Interviewer: The target is a bacterial methylated-DNA-[protein]-cysteine S-methyltransferase DNA binding domain-containing protein, and the binder is a 123-residue nanobody.

Target sequence: MGLDRAAELMAVCERIPAGRVASYGMVGAEMGVSGLVAGKWLDRWGEQTCWWRVVGAKGYLLVARRDAGLAVVQRSMLEGEGVEFDEMGRVRGEYFVEGL

Starting design: QVQLQESGGGLVQAGDSLRLSCAASGRTDGIDLMGWFRQAPGKEREFVAASYIKDYYADSVKGRFTISRNNAKNTVYLQMNSLKPEDTAVYYCVAIHLRRNPSGKVLGMDLYWGQGTQVTVSS

Folding the sequences together gives this model.
Amino acid sequence: MGLDRAAELMAVCERIPAGRVASYGMVGAEMGVSGLVAGKWLDRWGEQTCWWRVVGAKGYLLVARRDAGLAVVQRSMLEGEGVEFDEMGRVRGEYFVEGL
Amino acid sequence: QVQLQESGGGLVQAGDSLRLSCAASGRTDGIDLMGWFRQAPGKEREFVAASYIKDYYADSVKGRFTISRNNAKNTVYLQMNSLKPEDTAVYYCVAIHLRRNPSGKVLGMDLYWGQGTQVTVSS
Repeated sequence: MGLDRAAELMAVCERIPAGRVASYGMVGAEMGVSGLVAGKWLDRWGEQTCWWRVVGAKGYLLVARRDAGLAVVQRSMLEGEGVEFDEMGRVRGEYFVEGL
Repeated sequence: QVQLQESGGGLVQAGDSLRLSCAASGRTDGIDLMGWFRQAPGKEREFVAASYIKDYYADSVKGRFTISRNNAKNTVYLQMNSLKPEDTAVYYCVAIHLRRNPSGKVLGMDLYWGQGTQVTVSS
């Protein structure tokens, strides 16, 4: 059922500690799907997760392509957790978890 | 539940100032971020400003708009100076409350929107 996948998404995202980030590909791998599919699921069920801790593999806040205002929200939430951004608006590599 | 009530909108002339207010009521303990979005007719809703660990502004309003917040009253303000016709929009208050389990771990967020207040800037 879709509820089982949503619960799985929530559980995977909960493994990302405050102050750290994971890529869409990392979330997808844990669920047996691509990063693209993980991204679509985060768009659909994201409010029930710590979605702001999921970013592009290069550190870009890819939600900006869908909603620029949500990217500002995402950045504010990550900065509130101590995450730093470079001058190109990317999450610095040291904030990525090693695995989920 | 959090309810948001905007006020302070109106019709003004280019170059004028307005001050918007947004008061949160209901379950207001621990509101993390408060801010403003706006939407002009036929356009996408766009970010204006937010107050959290620091103040964030859209480039189009930097230097003209100032966000401020009274946490004791759960109220956010937007001082809008040097208004231009392109600032004409419905301004929506937003509030974010982080959902936590009993141990304090963040599980997600609740995003609340106000009903909006019209700002019209004539040339």

How does the starting design sit?

Designer: Mostly against a target helix running from G69 to G80. The binder's framework residues F37 and F47 meet its early part, L33 in the CDR1 loop touches target M77, and the CDR2 loop covers the far end. The long CDR3 loop reaches from that helix to target W51, W52, E47 and E14. Numbering is sequential along each chain, with no antibody scheme. All structures and binding changes here are computed, not measured.

Interviewer: The first candidate has I to L at position 53, V to S at 106 and L to V at 107. Is it worse at binding than its parent, the starting design?

Designer: Yes, it is predicted to be worse. In the parent, the binder's I53 rests on target E79 and G80, V106 on target W52, and L107 on target E14. The candidate has no reliable pose, so its contacts are unknown, and no single edit can be blamed. The parent stays.

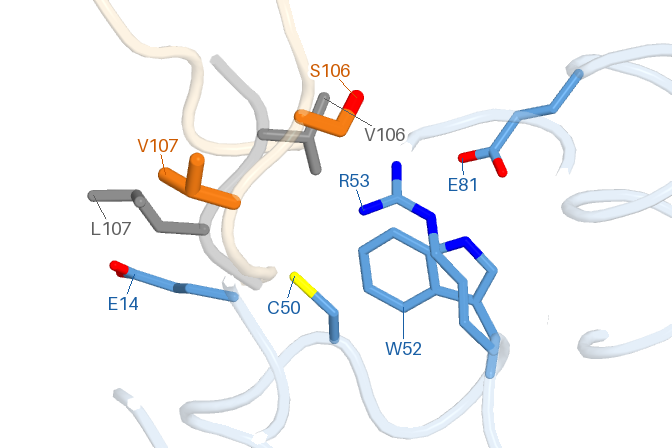
L to V at 107 and V to S at 106, with old side chains gray, new ones orange, and target E14, C50, W52, R53 and E81 blue. Throughout, dashed lines are the polar contacts of just the one model drawn; a bond that most other predictions lack is treated as absent in the text.

Interviewer: Does R to N at position 99 leave binding intact?

Designer: No, it impairs predicted binding and is dropped. R99, in CDR3, hydrogen-bonds to the backbone of target E47. The shorter asparagine may not reach that far in this parent, though the candidate's placement is too uncertain to confirm it.

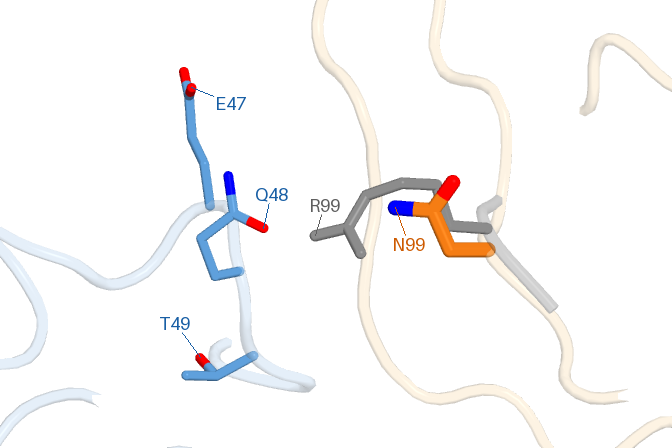
R to N at 99, beside target E47, Q48 and T49.

Interviewer: With L to V at position 107 alone, does the binder hold on more tightly?

Designer: Seemingly yes, by the prediction, and this becomes the parent. Both side chains lie against target E14, so the contacts don't explain the gain. Valine is shorter and branches nearer the backbone, which may suit this stretch of CDR3. The earlier triple's loss therefore probably involves its other edits.

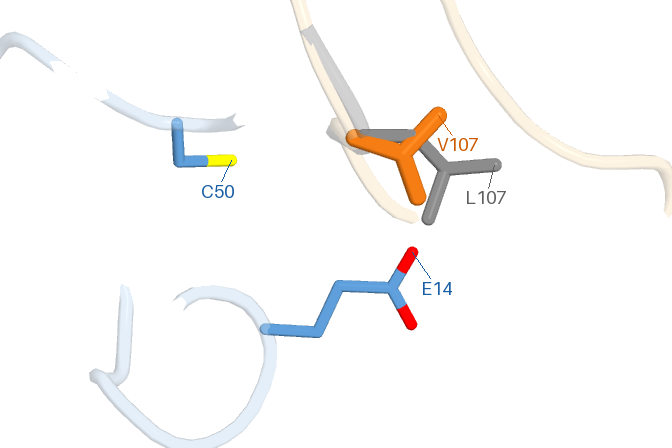
L to V at 107, beside target E14 and C50.

Interviewer: Could you help me understand how Y to F at position 52, I to L at 53 and R to Y at 99 affect recognition?

Designer: Predicted recognition suffers greatly, so the parent stays. The binder's Y52 lies on target S76 and M77, its I53 on target E79 and G80, and its R99 bonds to target E47. The edits remove a hydroxyl, move a branch and replace a flexible cation with a ring. Without a dependable pose, I can't separate their effects.

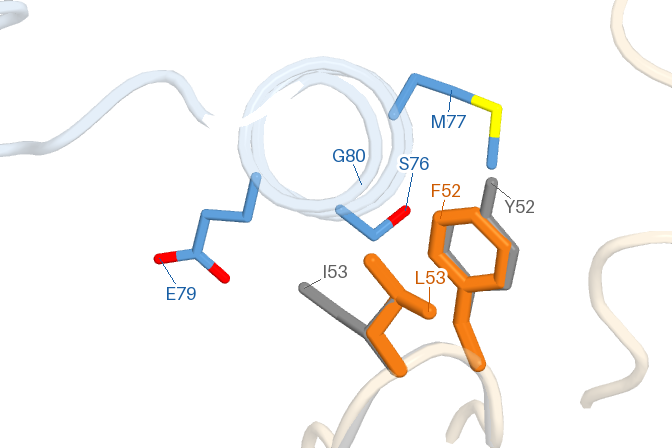
Y to F at 52 and I to L at 53, laid onto the earlier design's pose, with target S76, M77, E79 and G80.

Interviewer: Is the candidate with I to L at position 96 worse at binding than the parent?

Designer: Yes, far worse in the prediction, and it is discarded. I96, near the start of CDR3, sits against target V73. Leucine is just as large and about as greasy, so I suspect its different branching fits poorly, although no trustworthy pose shows how.

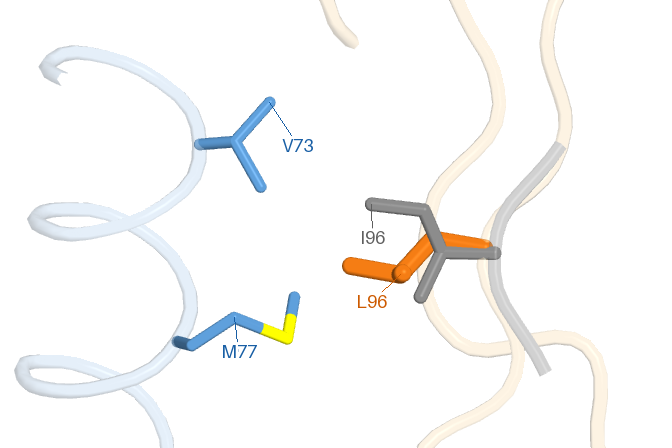
I to L at 96, laid onto the earlier design's pose, with target V73 and M77.

Interviewer: Do I to L at position 53, L to I at 98 and R to K at 99 leave binding intact?

Designer: No, computed binding falls sharply, and none is kept. In the parent, the binder's I53 covers the end of the target helix, L98 touches target W52, and R99 reaches target E47. The candidate can't be placed with confidence. Every edit preserves chemical class, so even conservative edits can be costly together.

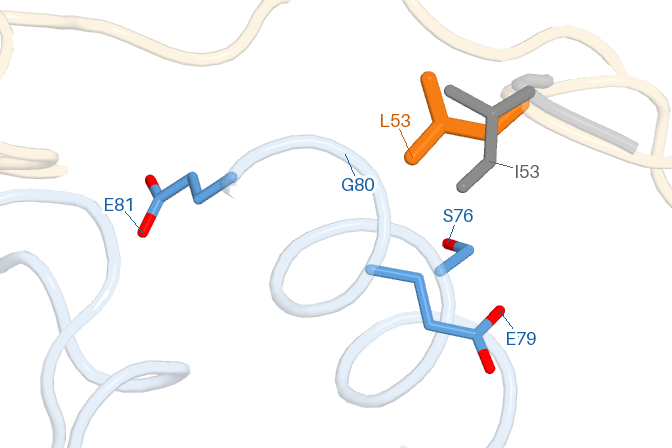
I to L at 53, laid onto the earlier design's pose, with target S76, E79, G80 and E81.

Interviewer: Does R to E at position 99 tighten the hold?

Designer: Seemingly not; the modelled grip loosens greatly, and arginine stays. Glutamate's charged side chain can't donate the hydrogen bond to target E47's backbone, and it may also be repelled by that acidic residue. This is inference, since the new pose is unresolved.

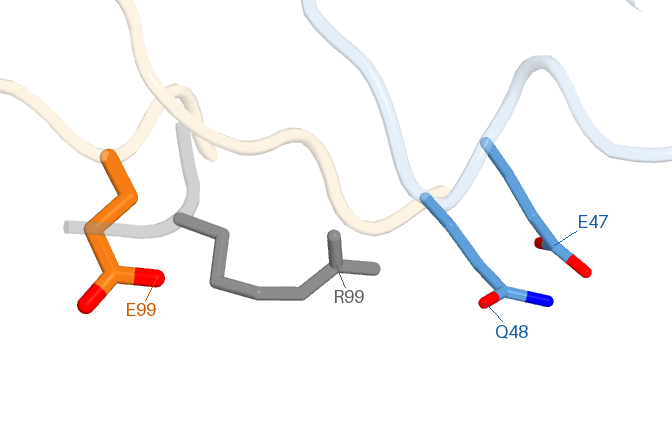
R to E at 99, laid onto the earlier design's pose, with target E47 and Q48.

Interviewer: What does G to A at position 108 do to recognition?

Designer: Recognition is predicted to suffer, so the parent stands. The binder's G108 only grazes target E47, T49, C50 and W52. Alanine adds a methyl group and restricts the backbone, which this version of CDR3 may accommodate poorly. There is no firm pose to check that against.

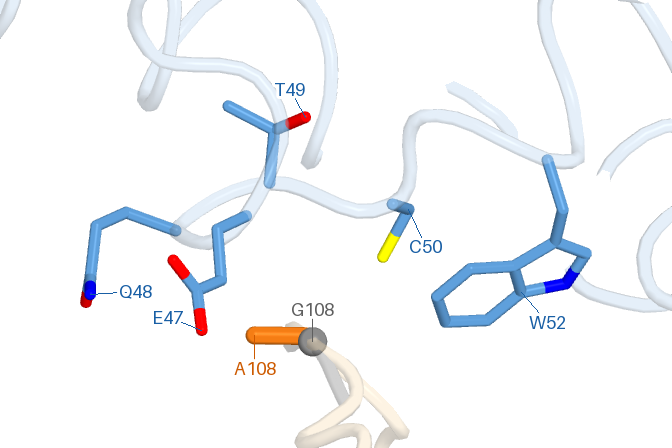
G to A at 108, beside target E47, Q48, T49, C50 and W52.

Interviewer: Is binding worse with M to L at position 109?

Designer: Yes, it is expected to be worse, and methionine stays. The binder's M109 bridges target W51, W52 and M77. A flexible, unbranched chain may span that hydrophobic patch better than leucine, whose own contacts remain uncertain here.

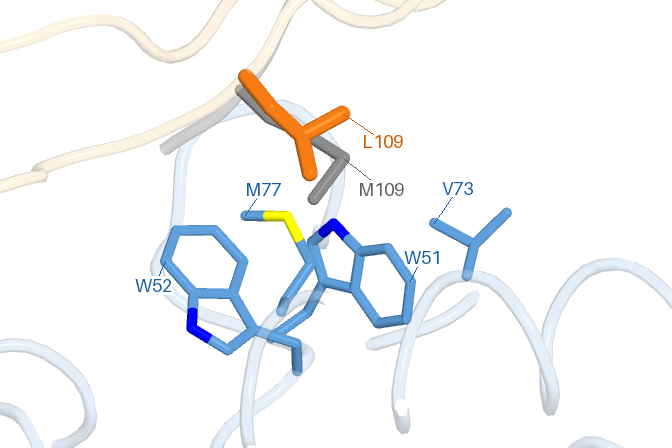
M to L at 109, beside target W51, W52, V73 and M77.

Interviewer: Does V to A at position 106 leave binding intact?

Designer: Yes, and predicted binding improves greatly, making this the parent. A106 keeps valine's contact with target W52 and adds a hydrogen bond from its own backbone to target R53. The binder's L98 now reaches target M77, while its K105 bonds to the backbone of target I16 and leans on target P17. The smaller side chain plausibly lets the loop settle closer.

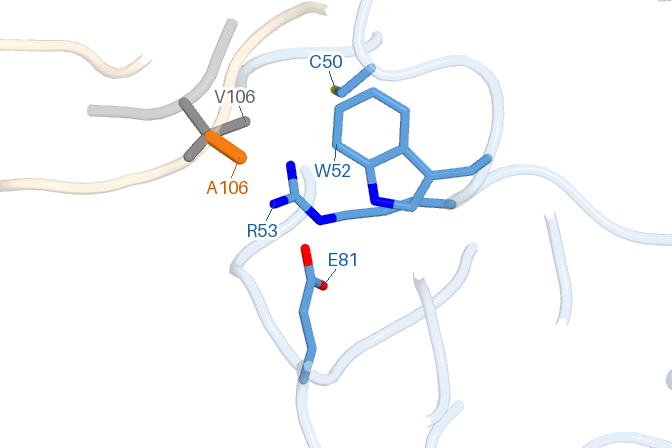
V to A at 106, beside target C50, W52, R53 and E81.

Interviewer: On this parent, does M to L at position 109 give a tighter hold?

Designer: Seemingly not; the computed grip is far looser, and the edit is dropped again. Leucine keeps target W51 and W52 but loses target M77. That supports the idea that methionine's reach ties the tryptophans and the helix into one contact patch.

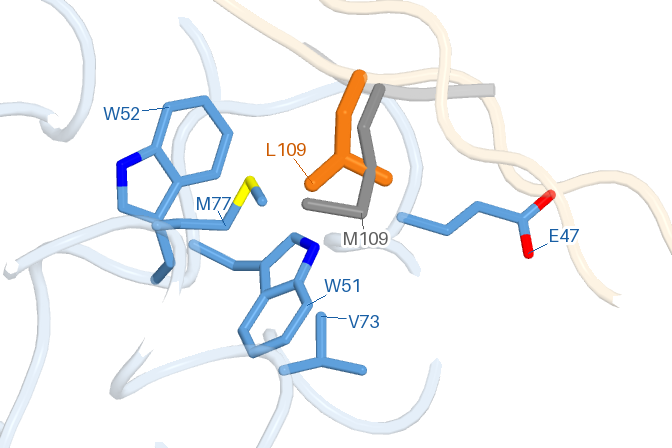
M to L at 109, beside target E47, W51, W52, V73 and M77.

Interviewer: I wonder how Y to L at position 56 affects recognition.

Designer: It suffers badly in the prediction, so tyrosine stays. Y56, in CDR2, lies across target V72 and S76 and hydrogen-bonds to target E79. Leucine retains only the S76 contact, and the binder's I53 also loses touch with E79. This partly polar surface seems to favor a broad ring with a hydrogen-bonding tip.

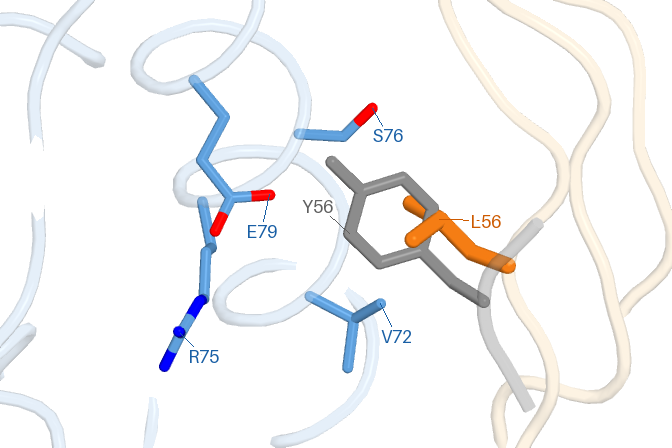
Y to L at 56, beside target V72, R75, S76 and E79.

Interviewer: Take I to G at position 96, A to I at 106 and G to T at 108. Is that worse than the parent?

Designer: Yes, predicted binding is far worse, and all are discarded. Glycine removes the side chain that by now meets target V73 and M77. Isoleucine adds bulk where alanine meets target W52 and R53, and threonine adds a branch where glycine skims the surface. Any could hurt, and no credible pose singles one out.

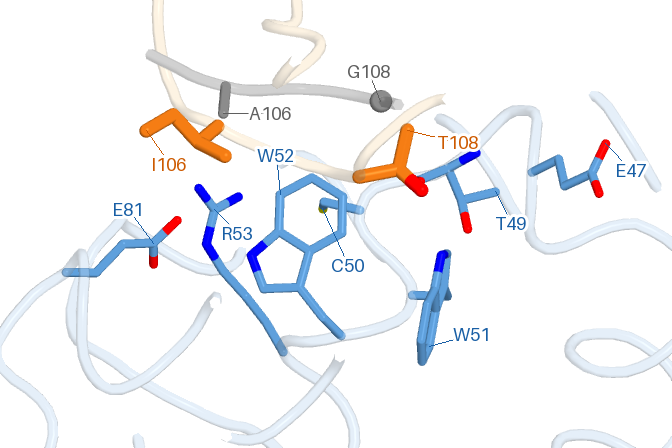
A to I at 106 and G to T at 108, laid onto the earlier design's pose, with target residues including E47, T49, W52 and R53.

Interviewer: Do I to V at position 53, G to A at 108 and L to F at 111 leave binding intact?

Designer: Yes, and they improve it in the prediction, so all three carry forward. The binder's V53 keeps target E79 and G80, and its A108 still only brushes the surface. Where L111 has no steady contact, F111 rests on target L70 and V73, and the binder's M109 gains V73 too. A ring covering that hydrophobic patch is a tempting explanation, but nothing isolates it. Alanine at 108, unfavorable alone earlier, is at least tolerated in this setting.

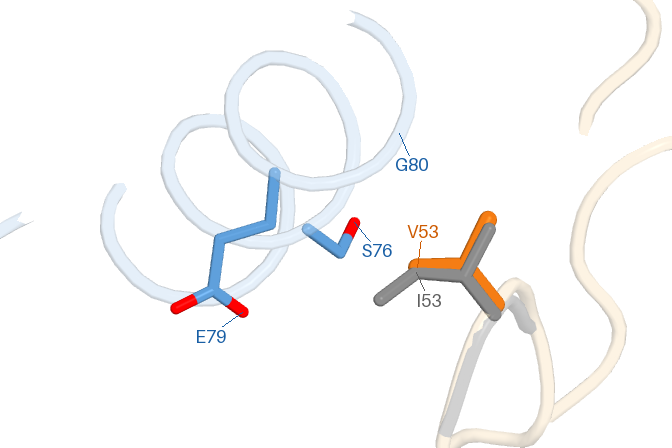
I to V at 53, beside target S76, E79 and G80.

Interviewer: Does the candidate with I to V at position 96 hold on more tightly?

Designer: Seemingly not; its predicted grip stays similar, and the parent is kept. Isoleucine touches target V73 and M77, valine only M77. Both branch right next to the backbone, unlike leucine, so that shape may matter more than the extra carbon.

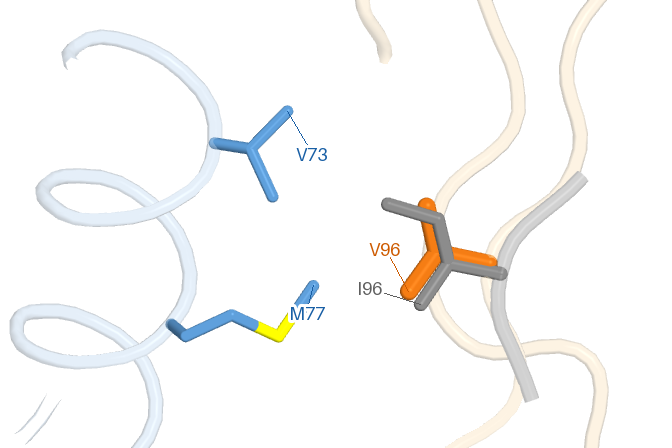
I to V at 96, beside target V73 and M77.

Interviewer: How does D to T at position 55 affect recognition?

Designer: Computed recognition looks essentially the same, and the edit isn't kept. Neither residue steadily touches the target from this CDR2 position. The neighbouring K54 gains packing against target E79 and is no longer near the like charge of target R75, but that brings no clear benefit.

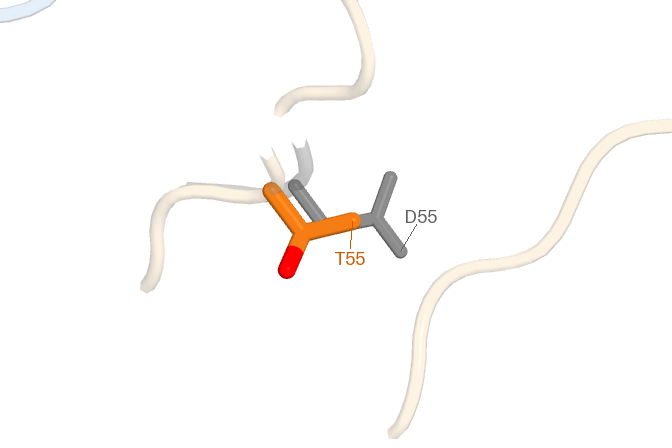
D to T at 55, with no target residue close enough to be drawn.

Interviewer: Is the candidate with R to P at position 99 worse at binding?

Designer: No, it and the parent are predicted to be comparable, and the parent stays. By now R99 only skims target E47 and Q48, so there may be little to lose. Proline makes no steady contact. Elsewhere, the binder's K105 gains target R53, its M109 forms a backbone-to-backbone hydrogen bond with target E47, and its F111 loses target V73. A residue's importance can apparently shift as its loop changes.

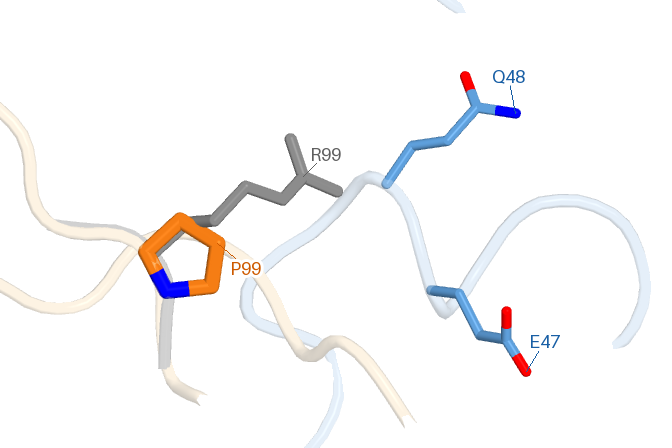
R to P at 99, beside target E47 and Q48.

Interviewer: Do I to T at position 96, L to F at 98 and A to S at 108 leave binding intact?

Designer: No, they severely impair modelled binding and are dropped. T96 scarcely reaches target V73 and M77, which isoleucine sits against. F98 keeps target W52 and M77, S108 makes fuller contact with target Q48, and the binder's F111 gains target W51. Polar threonine on a hydrophobic patch is a plausible cause, though not an isolated one. Added contacts don't guarantee a better result.

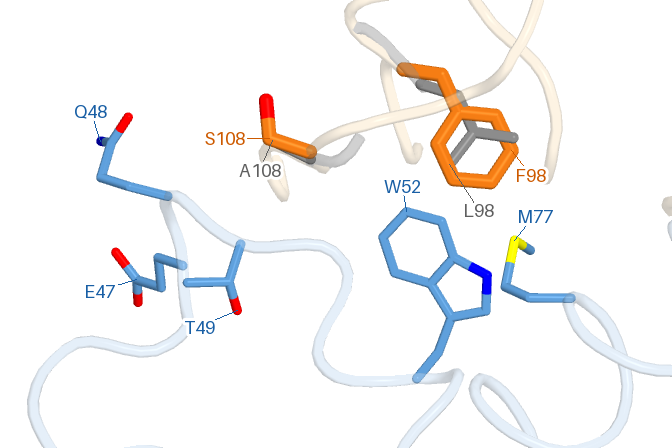
A to S at 108 and L to F at 98, beside target E47, Q48, T49, W52 and M77.

Interviewer: Which design comes out best overall?

Designer: The one with I to V at position 53, V to A at 106, L to V at 107, G to A at 108 and L to F at 111. It is predicted to bind far better than the start, with a confidently modelled interface.

Final design: QVQLQESGGGLVQAGDSLRLSCAASGRTDGIDLMGWFRQAPGKEREFVAASYVKDYYADSVKGRFTISRNNAKNTVYLQMNSLKPEDTAVYYCVAIHLRRNPSGKAVAMDFYWGQGTQVTVSS

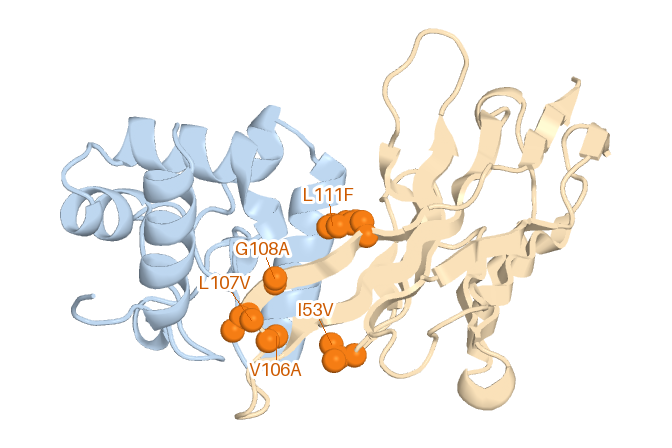
The whole final complex, with the target pale blue, the binder pale orange, and side chains that differ from the start as orange spheres.

Interviewer: What does this target want from a binder?

Designer: The predictions favor closely fitted hydrophobic CDR3 side chains over target W51, W52, L70, V73 and M77. That means isoleucine or valine at binder position 96 and methionine at 109, with leucine avoided at both. L98 and F111 extend that cover, though neither is tested alone. Compact residues are favored between them: alanine at 106, whose backbone bonds to target R53, and valine at 107, which touches target E14 and pairs backbones with target C50.

In CDR2, they favor tyrosine over leucine at 56, bonding to target E79 alongside the salt bridge from binder K54, while the binder's Y52 and V53 cover the helix end. Threonine at 55 makes little difference, whereas 99 and 108 depend on context. While binder R99 bonds to target E47, the predictions favor keeping it, and especially avoiding glutamate there.